# Mutating a minibinder against Mflv_3569

The target is the UPF0235 protein Mflv_3569 from Mycolicibacterium gilvum.

Target sequence: MAELISVRVKPGSRKGPLVEAGEDGALTLYVQERAVDGKANEAVTKLLAEHLGVPRSRIELVSGATSRHKRFRIG

Starting binder sequence: SNGYSEEEYERMEDEAEEALDLFMFLNLDELVDRIMERGEDAERLIEEKVAEFRRKHGNLPPRVARKMEAMGRRKFRIEIRLAIARRLAQ

In silico complex, binder last:
């Protein structure tokens, strides 16, 4: 039922907001928000929601609250 | 070791943090399993993993290594606590 997606995050990046797919299909999410400002996790969640075409409320951060490597559940 | 500019230190610290975050990502489930299923002590496991990270990155200047060890302890404590809470809620 629930789908898990792992992403790499680049906070504090002028490239953001941007989703980049790597050679193996791995996603890297660039956000302008810096990790130290405490807003990066929500910005990443919203960017992922836009990329997947789902409402933000269906996306839950499962692991990696303090990490640039995050795992999300899509409900 | 103290021969690096502040800009060089910032670059090394950023690269080391990326490596630390990946290391934590790859190790978190094992640690949570060992704590929840086998009753192992969380602080001892954190020190074990911090030491392992230090060995794998033995070429870091002492300043960078000390910062990553402190950061690793803080991040592992948080990530473990959140992961345990999430498993208990399921």
């Amino acid at each position: 039922m629930a789908e898990l997606i792992s992403v790499r995050v680049k906070p504090g990046s002028r490239k953001g907001p941007l989703v980049e797919a790597g050679e193996d299909g791995a996603l890297t999410l660039y956000v302008q928000e810096r990790a130290v400002d405490g807003k990066a996790n929500e910005a990443v969640t919203k960017l992922l929601a836009e990329h997947l075409g789902v409402p933000r409320s269906r996306i839950e951060l499962v692991s990696g609250a303090t990490s640039r490597h995050k795992r999300f559940r899509i409900g | 070791s103290n021969g690096y500019s502040e800009e060089e230190y910032e670059r090394m610290e950023d690269e080391a943090e990326e490596a630390l975050d990946l290391f934590m990502f790859l190790n978190l489930d094992e640690l949570v399993d060992r704590i929840m299923e086998r009753g192992e002590d969380a602080e001892r496991l954190i020190e074990e993993k911090v030491a392992e990270f230090r060995r794998k990155h033995g070429n870091l200047p002492p300043r960078v290594a000390r910062k990553m060890e402190a950061m690793g302890r803080r991040k592992f404590r948080i990530e473990i606590r959140l992961a345990i809470a999430r498993r208990l809620a399921q």

All structures and changes in binding described here are computed predictions, not measurements.

## F25Q/E79N

Q: In binder helix 1, Phe25 rests against the target's His69 and Arg71. In helix 3, Glu79 hydrogen-bonds to the target's loop backbone at Gly64, Ala65 and Thr66. Is any binding benefit predicted from F25Q/E79N?

A: None. The pair is a predicted liability and yields no reliable pose. The shorter, neutral Asn79 may fail to hold the loop, but either mutation could be responsible.

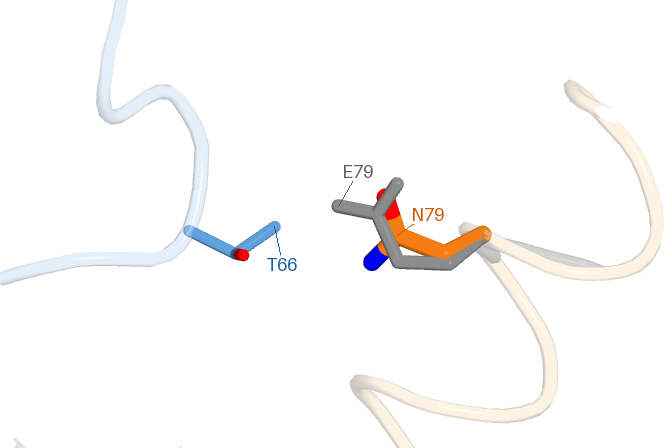
E79N near target Thr66, with the old binder overlaid on the new pose, the old side chain gray, the new one orange and the target blue. The close-ups each come from a single predicted structure, whose polar contacts are dashed; the discussion ignores those that don't recur across predictions.

## R86M

Q: Arg86, in binder helix 3, touches Val62 on a target strand. Does R86M strengthen predicted binding?

A: No, modelled binding stays about the same. Met86 lies against target Glu60 and Val62, while contacts gained and lost elsewhere may cancel out.

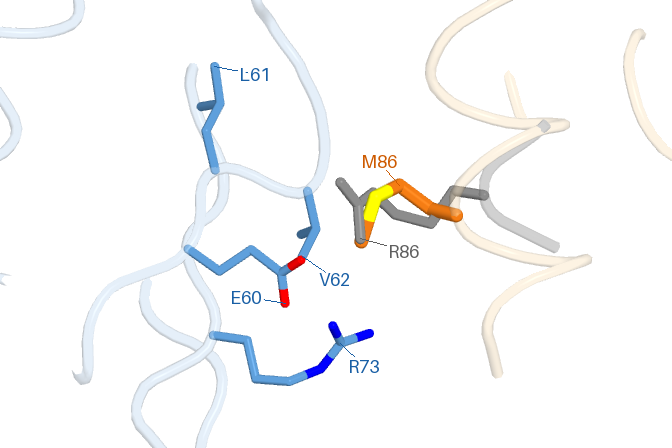
R86M with target Glu60, Leu61, Val62 and Arg73.

## E18D

Q: Glu18, in binder helix 1, forms salt bridges with target Arg8 and Arg68 and a hydrogen bond with His69. With E18D, is modelled binding tightened or loosened?

A: Seemingly neither. The shorter Asp18 keeps only the bridge to Arg68, which suggests the other contacts are dispensable.

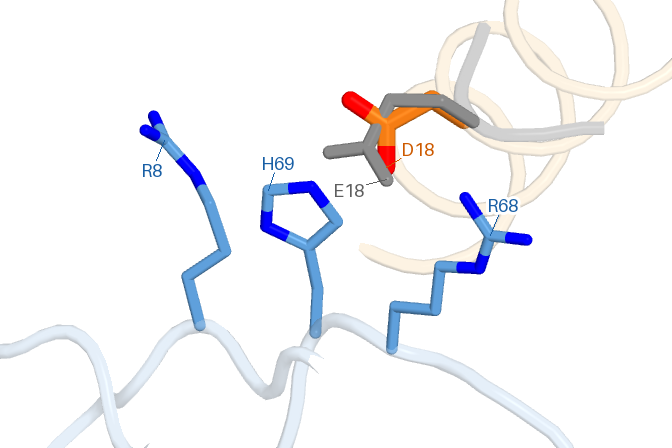
E18D with target Arg8, Arg68 and His69.

## L22E

Q: Leu22, in binder helix 1, leans on target His69. Is any binding benefit expected from L22E?

A: None. It is a slight predicted liability, and the mutant's placement is uncertain. Another negative charge may sit poorly beside the binder's Glu18 and Asp21.

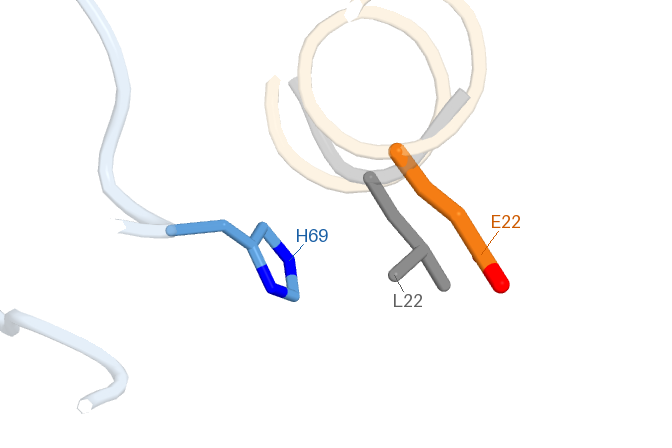
L22E beside target His69.

## L26D

Q: Leu26, in binder helix 1, has no consistent contact with the target. Does L26D strengthen computed binding?

A: No, predicted binding is about the same. Asp26 has no steady partner either, and the bridge from binder Asp29 to target Arg71 disappears at no apparent cost.

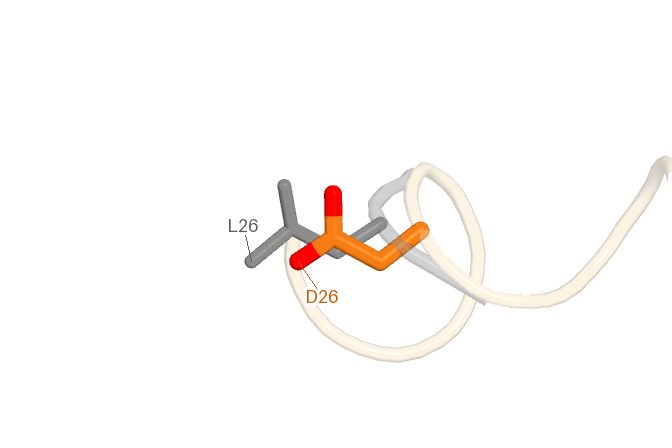
L26D, with no target residue near enough to draw.

## D21S

Q: Asp21, in binder helix 1, sits against target Ser67 and Arg68, pairing with the arginine's charge and hydrogen-bonding to its backbone. With D21S, is predicted binding tightened or loosened?

A: Loosened, by the look of the model, and no dependable pose emerges. Serine probably lacks the charge and reach to hold both parts of Arg68.

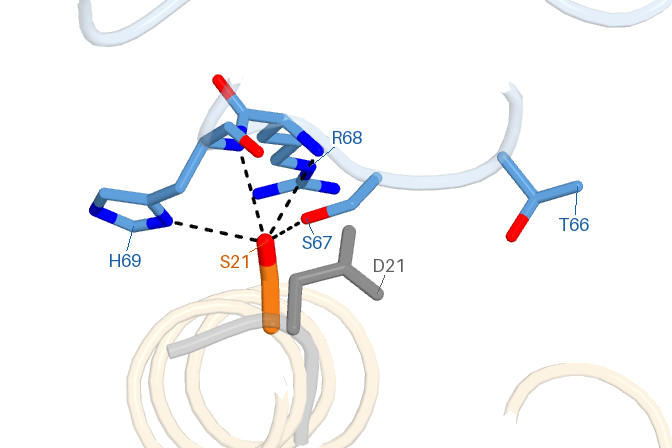
D21S with target Thr66, Ser67, Arg68 and His69.

## I78L

Q: Ile78, in binder helix 3, nestles against Thr66 in the target's loop. Is any binding benefit predicted from I78L?

A: None. It is a computed liability, with no trustworthy pose to inspect. Leucine is just as large but branches farther from the backbone, so shape may matter here.

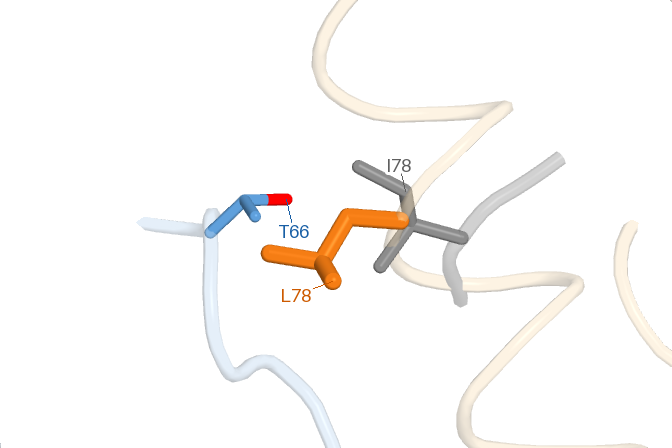
I78L beside target Thr66.

## L22S

Q: Serine replaces binder Leu22, the helix 1 residue resting on target His69. Does L22S strengthen modelled binding?

A: No, predicted binding hardly moves, and the starting sequence remains the best design so far. Ser22 hydrogen-bonds to His69, while binder Glu18 stops doing so. Since a small polar residue is tolerated, glutamate's trouble here was probably charge or length.

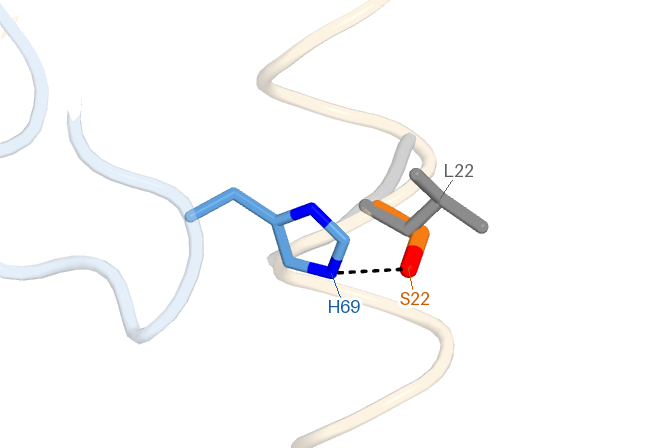
L22S beside target His69.

## R86W

Q: Tryptophan replaces binder Arg86, which meets target Val62 from helix 3. With R86W, is computed binding tightened or loosened?

A: Greatly tightened, the prediction says, and this mutant becomes the best design so far. Trp86 spreads over target Glu60, Val62 and Arg73 and hydrogen-bonds to Glu60. Binder Gln90 also gains a hydrogen bond to Arg73. A broad, neutral ring with a hydrogen-bond donor plausibly suits this patch better than flexible methionine or positive arginine.

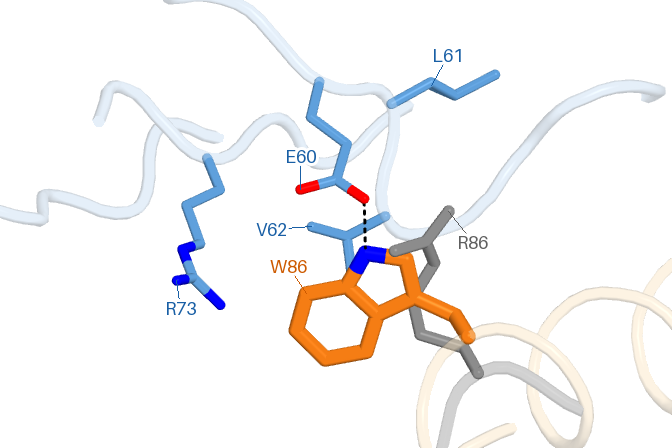
R86W with target Glu60, Leu61, Val62 and Arg73.

## E18D again

Q: In the best design so far, binder Glu18 still bridges to target Arg8 and Arg68 and hydrogen-bonds to His69. Is any binding benefit expected from E18D now?

A: No predicted benefit and no harm, so Glu18 stays. Asp18 keeps both bridges but loses His69. Either acid seems adequate.

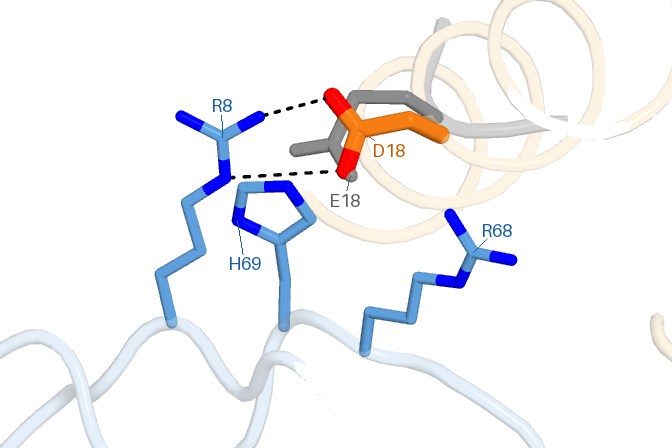
E18D among target Arg8, Arg68 and His69.

## D29T

Q: Asp29, in binder helix 1, forms a salt bridge with target Arg71. Does D29T strengthen predicted binding?

A: No, computed binding stays about level, and Asp29 is retained. Thr29 only grazes Arg71, so this bridge appears to contribute little.

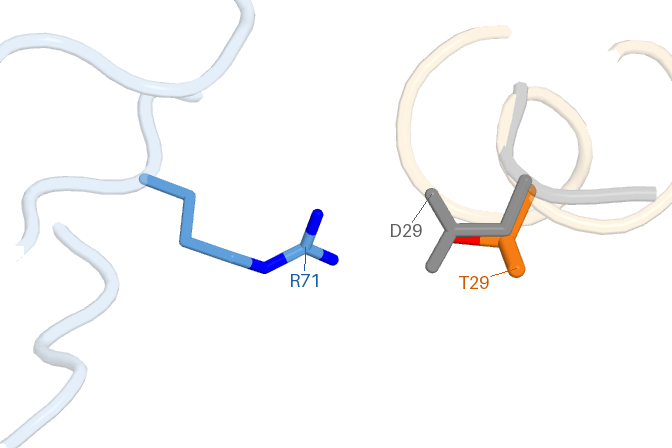
D29T beside target Arg71.

## F25Q/K75L

Q: Binder Phe25 now touches target Ser6, His69 and Arg71. Lys75, in binder helix 3, lies along target Thr66 and hydrogen-bonds to its backbone. With F25Q/K75L, is modelled binding tightened or loosened?

A: Sharply loosened in the prediction, with no credible pose. Leucine's side chain cannot donate lysine's hydrogen bond, which may explain the loss. However, F25Q also featured in the earlier unfavorable pair and could share the blame.

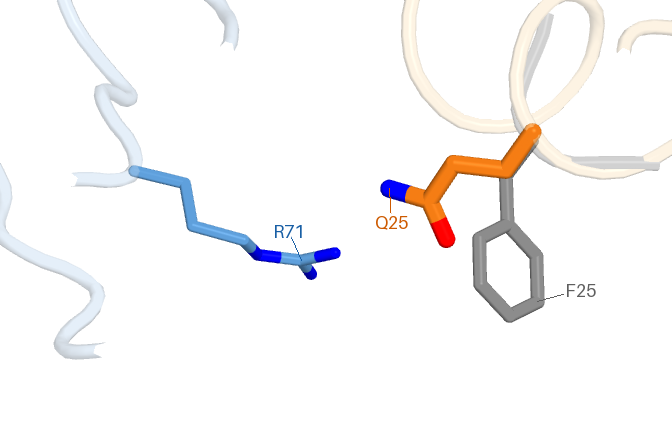
F25Q near target Arg71, with the old binder overlaid on the new pose.

## D33S/A83M

Q: Neither Asp33 in binder helix 1 nor Ala83 in helix 3 keeps regular contact with the target. Is any binding benefit predicted from D33S/A83M?

A: Yes, a predicted benefit, and both mutations are carried forward. Ser33 still has no steady partner, while Met83 just brushes target Val62, Ser63 and Arg71. Methionine may fill spare room, but such faint contacts do not explain the gain, and neither mutation is tested alone.

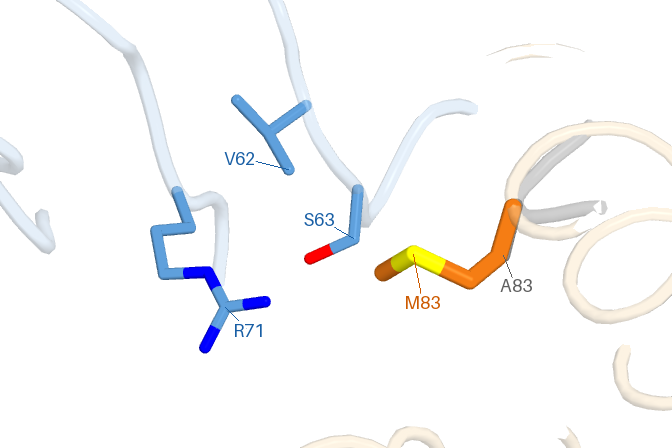
A83M with target Val62, Ser63 and Arg71.

## L31I/W86R

Q: Leu31, in binder helix 1, has no lasting target contact, while binder Trp86 hydrogen-bonds to target Glu60 and covers Val62. Does L31I/W86R strengthen computed binding?

A: No, predicted binding gets much weaker, and the pair is dropped. Ile31 gains no steady contact. Arg86 bridges to Glu60 and touches Val62, but brings its positive charge near target Arg73, a likely source of repulsion.

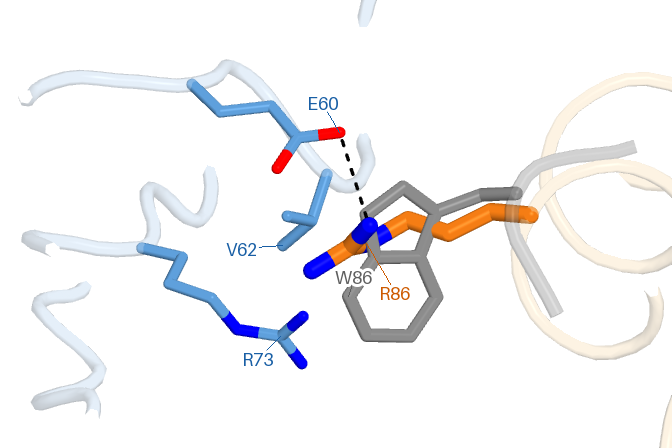
W86R with target Glu60, Val62 and Arg73.

## W86R

Q: This mutant changes only binder Trp86, the partner of target Glu60 and Val62. With W86R, is predicted binding tightened or loosened?

A: Much loosened, by the look of the model, so the loss does not require L31I and Trp86 stays. Arg86 bridges to Glu60 and hydrogen-bonds to the target backbone at Leu61 and Val62. Yet it again sits near target Arg73, which loses its bond to binder Gln90. Repulsion and the missing ring probably outweigh the added polar contacts.

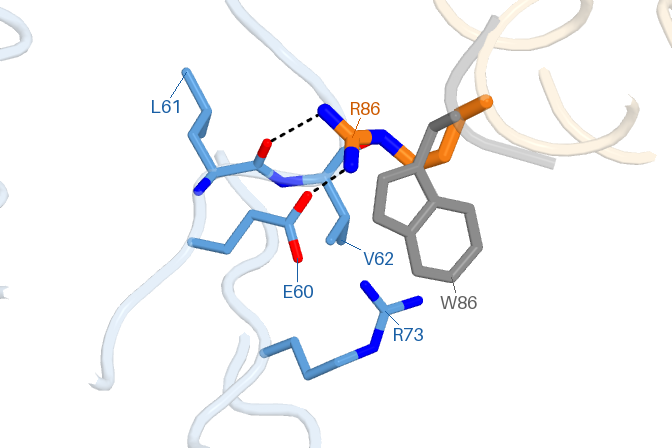
W86R with target Glu60, Leu61, Val62 and Arg73.

## F25D

Q: In the best design so far, Phe25 of binder helix 1 rests on target Ser6 and His69. Is any binding benefit expected from F25D?

A: Yes, a predicted benefit, and the mutation is kept. Asp25 stays against His69 and adds a salt bridge to target Arg71. Matching that charge seems more useful than an aromatic ring, and the neutral glutamine tried earlier offers neither.

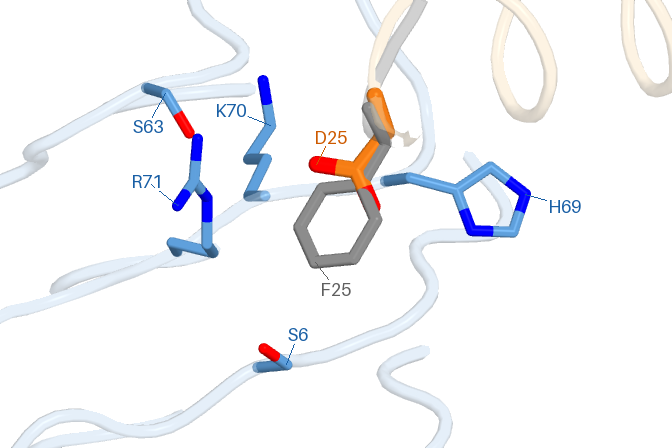
F25D with target Ser6, Ser63, His69, Lys70 and Arg71.

## What this target wants from a binder

The overall best design carries F25D/D33S/A83M/R86W. It is predicted to bind far better than the starting design, with moderate confidence in its modelled interface.

Final binder sequence: SNGYSEEEYERMEDEAEEALDLFMDLNLDELVSRIMERGEDAERLIEEKVAEFRRKHGNLPPRVARKMEAMGRRKFRIEIRLMIAWRLAQ

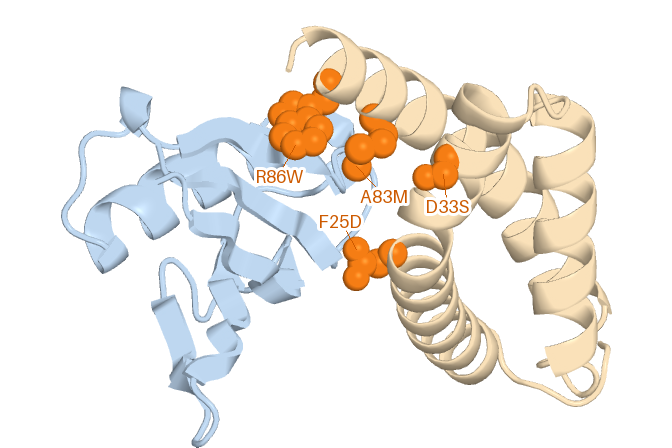
The whole final complex, with the target pale blue, the binder pale orange and the mutated side chains as orange spheres.

Along binder helix 1, the predictions favor an acidic face opposite the target's arginines. Asp14, Glu17, Glu18 and Asp21 pair with target Arg68, Glu18 also reaches target Arg8, and Asp25 and Asp29 meet target Arg71. Aspartate has the clearest support at positions 21 and 25. Position 18 accepts either acid, 29 tolerates threonine, and 22 takes leucine or serine but does slightly worse with glutamate.

On binder helix 3, the predictions favor keeping Lys75, Ile78 and Glu79 against the target loop from Gly64 to Thr66. Even leucine is a poor substitute at 78. Long, hydrogen-bonding side chains look useful at 75 and 79, though that evidence comes only from double mutants.

The largest predicted gain comes from tryptophan at binder position 86, beside target Glu60 and Val62, with binder Gln90 reaching target Arg73. Ser33 and Met83 in the binder help when introduced together, for unclear reasons. The predictions argue against disturbing Asp21 or the loop contacts, and against arginine at 86, where it can sit close to the like charge of target Arg73.